# Minibinder variants against Sphingobacterium 6-phosphogluconolactonase

The target is 6-phosphogluconolactonase from Sphingobacterium, or possibly one domain of it. Its binder, a helical protein of 76 residues, sits on a site made of loops and neighboring strands.

Target sequence: MKKAFIYLMTFLPFASIAQQIPMFVGTYTNKTESKGIYIYNFDTKTGEASLIGTQESKDPSFLARNNNFIYAVNELPNQEGTVSAYSFKDGKLTFLNSLPTGGESPCFVEVHPKGNLLAVANYTGGSAALFELETNGVLNKRSRLIQHEGKGVDPVRQEKPHIHSTFFSSKGDRLYIQDLGLDQISVFPVNKSGSAYSLAEEPEDFFTPAGGGPRHIVFDKKEKFLYVVLEMTGQVASYKKEGDDWMYQNTYEINPEGFKGQNGGADIKISADGKFLYATNRGDANTIATFAVEKDGALNKLSNTSVKGRGPRNFNLSPDGKYLLVANQYTNNIVLFNRDTKTGLLTDTGKEIKVPAPVCIIF

Starting binder: MKELISEKEFELLLELAKEVFTEEDYQAFKKFIEESDEKGIEFTADELAKIMLALYLTPNEHKKYYRKWKKFKKEQ

In silico complex, binder last:
Amino acid sequence: MKKAFIYLMTFLPFASIAQQIPMFVGTYTNKTESKGIYIYNFDTKTGEASLIGTQESKDPSFLARNNNFIYAVNELPNQEGTVSAYSFKDGKLTFLNSLPTGGESPCFVEVHPKGNLLAVANYTGGSAALFELETNGVLNKRSRLIQHEGKGVDPVRQEKPHIHSTFFSSKGDRLYIQDLGLDQISVFPVNKSGSAYSLAEEPEDFFTPAGGGPRHIVFDKKEKFLYVVLEMTGQVASYKKEGDDWMYQNTYEINPEGFKGQNGGADIKISADGKFLYATNRGDANTIATFAVEKDGALNKLSNTSVKGRGPRNFNLSPDGKYLLVANQYTNNIVLFNRDTKTGLLTDTGKEIKVPAPVCIIF
Amino acid sequence: MKELISEKEFELLLELAKEVFTEEDYQAFKKFIEESDEKGIEFTADELAKIMLALYLTPNEHKKYYRKWKKFKKEQ
């Protein structure tokens, strides 16, 4: 019986089970040709994607996934911003419900690792909203609205708070809120009581370089180091955890040496092995920088690669890390790069997806 | 003119600035406040504390002294 079971298992092919996987693309629909959320089959061996459907949605500019549930912000002005929930089955999204975010221009959404909380950043409103989730993926209620107050050093871009993102720690015991308008990151403990999660009443704040405008963050695997992309200066700032504090270490340039022009630092990602970090700069740069991550958390810039378009607002690595896809908002393309998993270096495949105003890629 | 900063808050801001700045930076900040007031630009005490610390300190020093400021404000 044991020998027959072993021989049967050795005859089962170890095929790549996820060769074709779903890929979701968020877009801007206002004054563009986009219809909303685009759904592709992504081939993990070739990096090619084929369109399998669309879901109508207004300005679904940022997406998050929890198992077979997809959440999208609707980045609308004038307190009209919402977050929408969908179930995903058989290549299709099915609308579940939508709730107001309680703020203006929601631009970011993330689901808690346990799947029972969802956080949204309201950029123009300078607030962050928390929602309870039902086990069936439905948005239940907005459980908290965190309103920031103040000004930064830039009277045009930092005239008031501008919360750009809301990231959970990998264990779900912290929420990190990035305020571009205040050059501030606010860290809320997330407490568990029975099956319920809630934020502590007060955060601990730390700061990014003045006028930098923190946008998105990534952690290394052990969450000993934190990296933030600075939108206004096109830079990455690094921090080391010391006790309960995040201590600033250094600031790194995304741009090639000698760059003169307008910045728009946008997205930041770290490879699954923690060895390579990538950041994009929009504006006049339209580049993706590759950094090696040193053991002490320092970054060593390896290259700048053209994004082959304009407005690289978002990018993502394929799940196996062999490809990197850059969404170029203003040239209506997603560009596919080969990623060397040992060197971290990107090479252009010459392939792209044509899609209107792409601004968020998730798997 | 609404008074957005109490006399006590203003004195504590100046004392904090003296503690953390060079004399040159302190005079530049003092001039910044005077010029803003002449132009009718208004700040709350918290806004001034953040701007002062952000412009003239490293992020770690900024964090250290902003904690002192927050504790003072909470105890008011």

On one side of the site, the target loop carrying G150, K151 and V153 meets binder helix 3. On the other, binder helix 4 covers the target's aromatic F207 and Y248 and forms salt bridges with its acidic E204, D205 and D245. All structures and mutation effects here come from computation, not measurement.

## The supporting helices and the two contact patches

Round 1. Due to L12E and F32Y, the predicted interaction is reinforced relative to the starting binder. Neither position 12 in helix 1 nor position 32 in helix 2 makes a steady target contact before or after, so contacts do not explain the gain, and neither mutation can be credited alone. Both are carried into the running best.

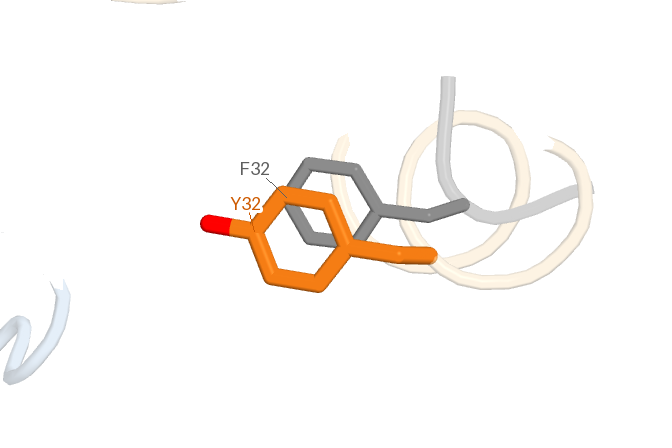
F32Y, with the old side chain gray and the new one orange; target residues, blue in close-ups, are too distant to appear here. Throughout, dashed lines are the polar contacts of just the one model drawn; the text counts only contacts that most of the models share.

Round 2. L55S is predicted to leave the binder holding the target less tightly. In helix 3, L55 rests against target V153, which serine only grazes. The short, polar side chain probably cannot reach far enough to cover this nonpolar spot, and leucine stays.

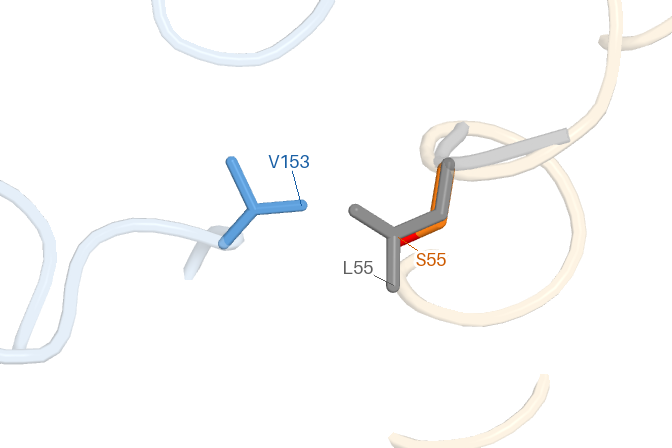
Binder mutation L55S beside target V153.

Round 3. Following P59M and N60F, predicted affinity falls sharply from that of the running best. At the start of helix 4, P59 lies against target P209 and Y248, while N60 contacts target M247 and Y248 and hydrogen-bonds to the Y248 backbone. The variant cannot be placed reliably, so its contacts are unknown. Phenylalanine's side chain cannot form that hydrogen bond and methionine lacks proline's rigidity, so either or both may be responsible. Neither is kept.

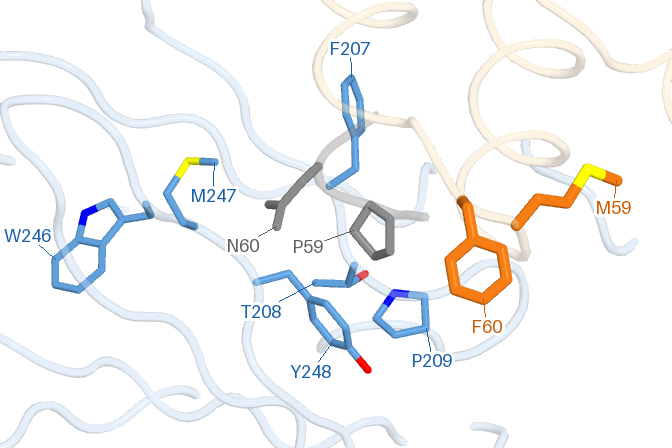
P59M and N60F laid onto the earlier design's pose, with target F207, P209, M247 and Y248 among the residues drawn.

Round 4. Computed against the running best, K30L is positive for binding. Neither lysine nor leucine at this helix 2 position holds a contact with the target. Leucine may stabilize the binder's own helix, although the contacts offer no evidence for that. K30L is carried forward.

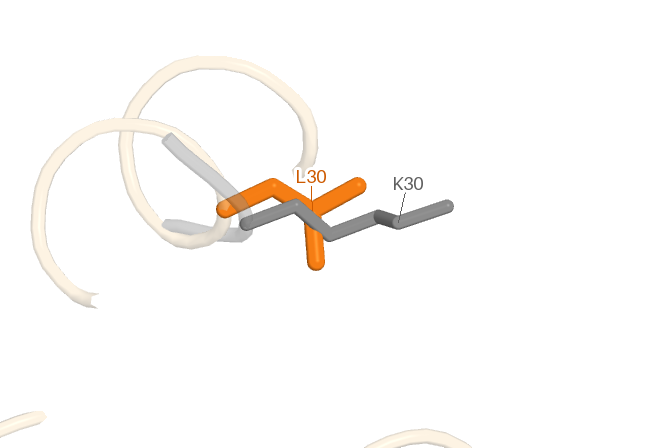
K30L in the binder, with no target residue near enough to draw.

Round 5. Variant L13V, modelled against the target, shows essentially no change in affinity. This helix 1 position has no lasting target contact with either residue, and it appears to tolerate the smaller nonpolar side chain. The running best keeps L13.

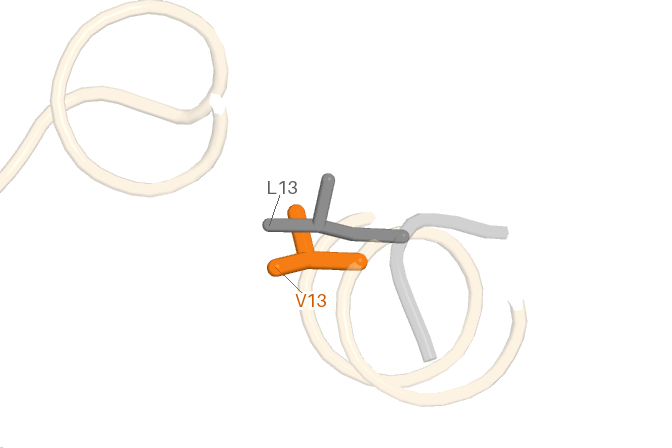
L13V in the binder, with no target residue in drawing range.

## Around the target's K151 loop

Round 6. Due to E47R, the predicted interaction is severely undermined. E47 in helix 3 lies against target G150 and K151 and forms a salt bridge with the lysine. The variant has no dependable placement, but a longer, positive side chain could plausibly crowd the loop and repel K151. Glutamate is retained.

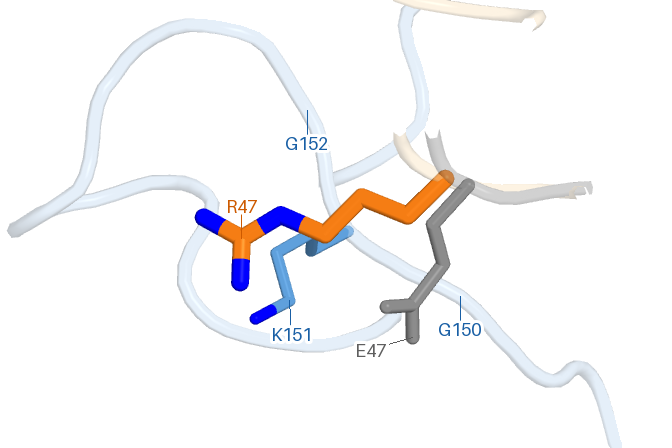
E47R laid onto the earlier design's pose, next to target G150, K151 and G152.

Round 7. Y32R is expected to leave the binder gripping the target less tightly. In the running best, Y32 just brushes target V153. Arginine makes no steady contact, and binder I51 also loses its packing against target K151. An aromatic ring at position 32 may help support the binder face that meets this loop. Y32 stays.

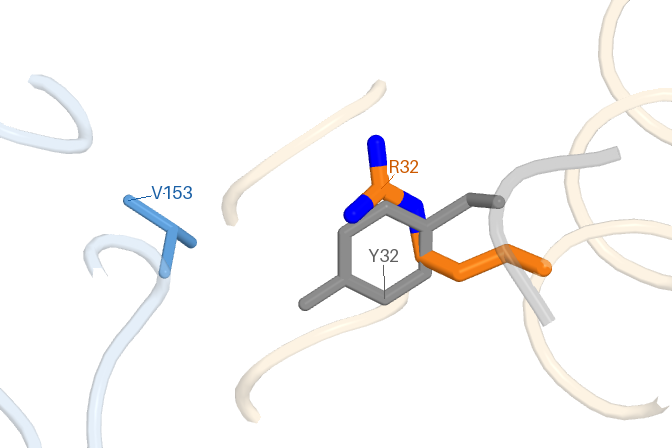
Binder mutation Y32R, shown with target V153.

Round 8. With L55V, predicted affinity drops far below that of the running best. Valine still contacts target V153, as leucine does, so the contacts alone do not explain the loss. Like serine, valine has less reach than leucine, and its branching next to the backbone may also suit helix 3 poorly. The mutation is dropped.

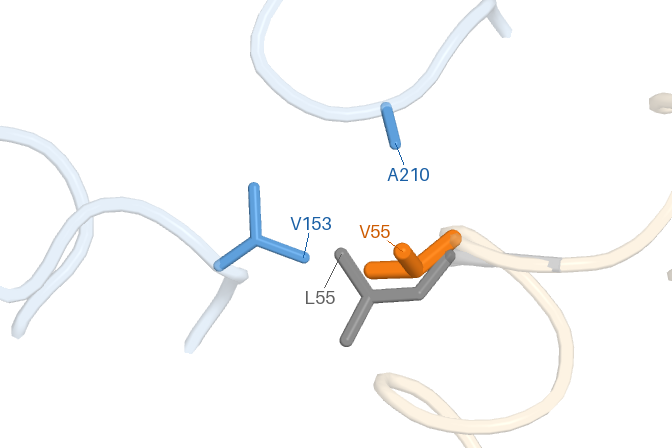
Binder mutation L55V, with target V153 and A210.

Round 9. For F21L, the computed outcome against the running best is positive for binding. Position 21 lies in a binder loop and has no persistent target contact with either side chain. The effect is presumably indirect, perhaps through how the binder's helices fit together. F21L joins the running best.

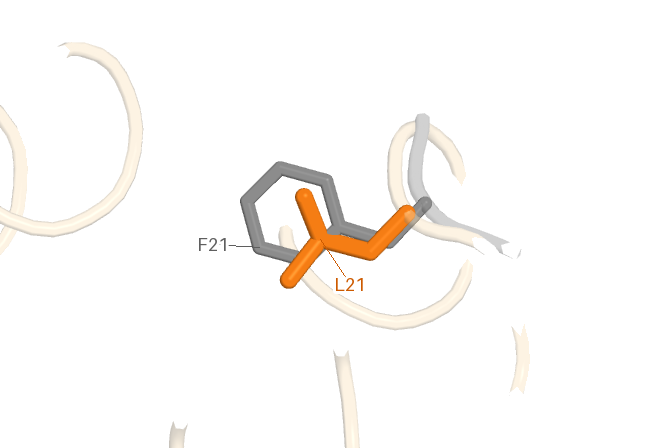
F21L in the binder, with the target too far away to be drawn.

Round 10. Variant A54L shows a large loss in predicted affinity. A54 in helix 3 only skims target V153 and A210, whereas leucine presses against both and against target D183. Meanwhile, binder P59 loses its packing with target P209, and binder K63 with target F206 and F207. The added bulk seems to act as a wedge, gaining local contact while disturbing helix 4. Alanine stays.

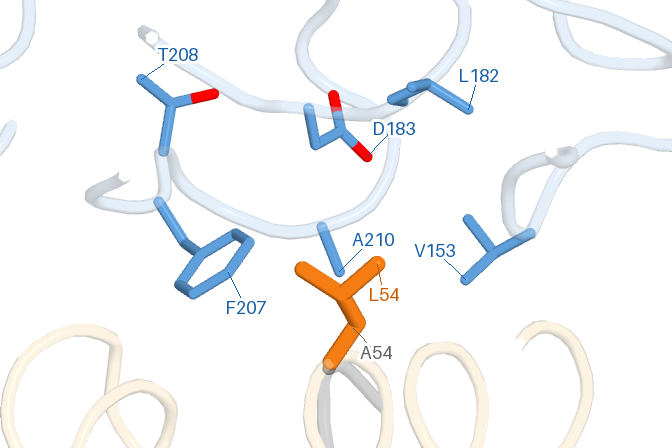
Binder mutation A54L among target V153, L182, D183, F207, T208 and A210.

Round 11. With L55K, the predicted interaction is largely undisturbed. Lysine lies against target V153 as leucine does, probably using the hydrocarbon stretch of its side chain. Taken with serine and valine, this suggests that position 55 depends more on reach and helix compatibility than on being wholly nonpolar. The running best keeps L55.

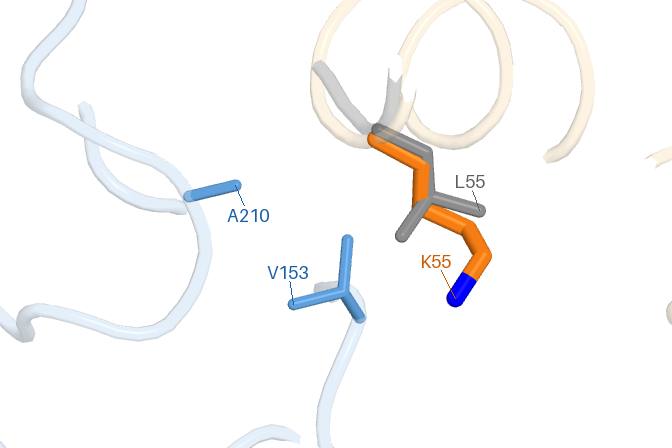
Binder mutation L55K, with target V153 and A210.

Round 12. I41Q is predicted to leave the binder attached about as tightly. In a binder loop, I41 lightly touches target K151 and P155, and glutamine keeps only the touch on P155. Target K151 also loses its salt bridge to binder E47 and its packing with binder I51. That salt bridge thus appears dispensable here, which suggests that E47R does more harm than simply removing it. I41Q is not carried forward.

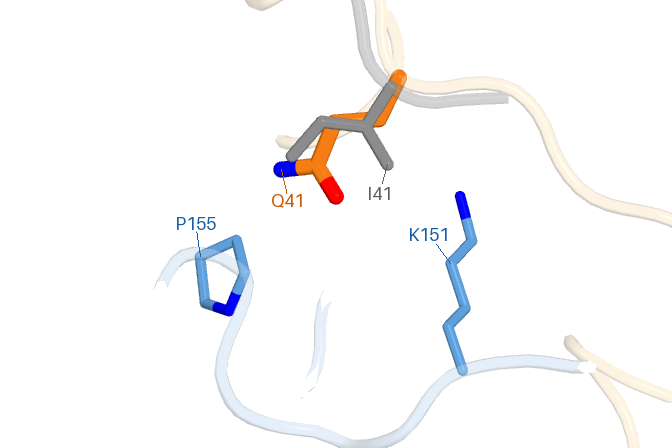
Binder mutation I41Q near target K151 and P155.

## Helix 4 at the target's F207

Round 13. Following H62M, predicted affinity is maintained at about the level of the running best. Methionine takes over histidine's contact with target F207, a reasonable pairing of a flexible nonpolar chain with an aromatic ring. Binder K50 gains a hydrogen bond to the backbone of target L182, without an evident net benefit. H62 stays.

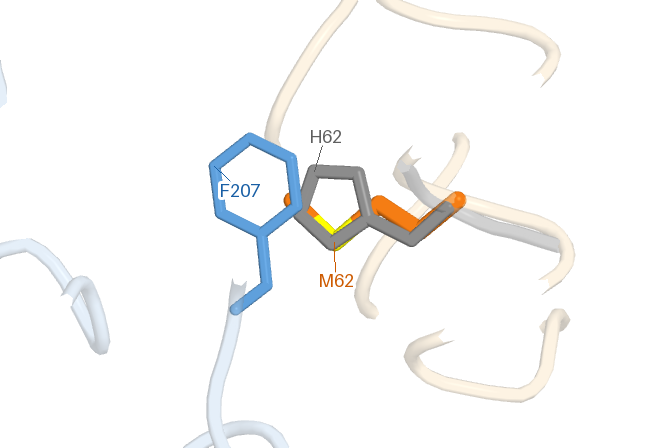
Binder mutation H62M beside target F207.

Round 14. Computed against the running best, H62Y is roughly flat for binding. Tyrosine also rests on target F207, while binder I51 loses its packing against target K151. Histidine, methionine and tyrosine all seem to offer the F207 ring enough surface, and the running best is unchanged.

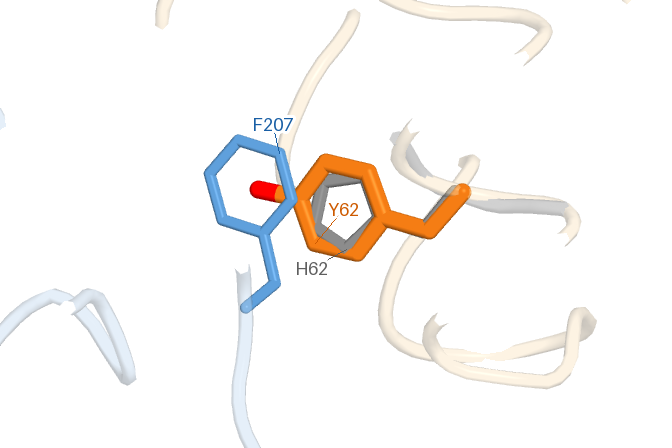
Binder mutation H62Y beside target F207.

## The whole interface

The best design overall is the round 9 variant, which carries L12E, F21L, K30L and F32Y. It is predicted to bind far better than the starting binder, and its interface is modelled with confidence.

Final binder: MKELISEKEFEELLELAKEVLTEEDYQAFLKYIEESDEKGIEFTADELAKIMLALYLTPNEHKKYYRKWKKFKKEQ

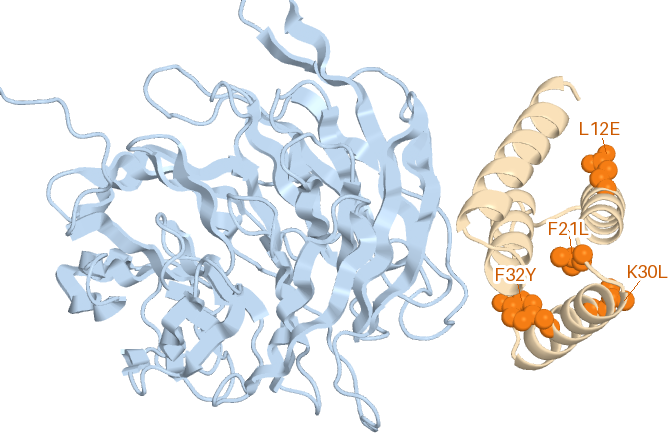
The final complex, with the target pale blue, the binder pale orange and the side chains that differ from the start as orange spheres.

At the target's K151 loop, the predictions favor an acidic residue at binder position 47, a small one at 54, and one with the reach of leucine or lysine at 55 to cover target V153. Binder F43 and I51 add nonpolar packing against this loop, and E42 makes a backbone hydrogen bond to target K151. Nearby, binder K50 hydrogen-bonds to target Q184.

Along helix 4, they favor keeping binder P59 and N60 together against target P209, M247 and Y248. Binder H62, K63 and Y66 surround target F207, with methionine or tyrosine also acceptable at 62. The positive charges of binder K63 and R67 pair with target D245, and R67 also with target E204. Positions 42, 43, 50, 51, 63, 66 and 67 are not varied, so their roles rest on modelled contacts alone.

Outside the main contacts, the predictions favor leucine at binder positions 21 and 30, and E12 together with Y32. They disfavor arginine at 32 or 47, leucine's bulk at 54, the short serine or valine at 55, and the combination of P59M and N60F.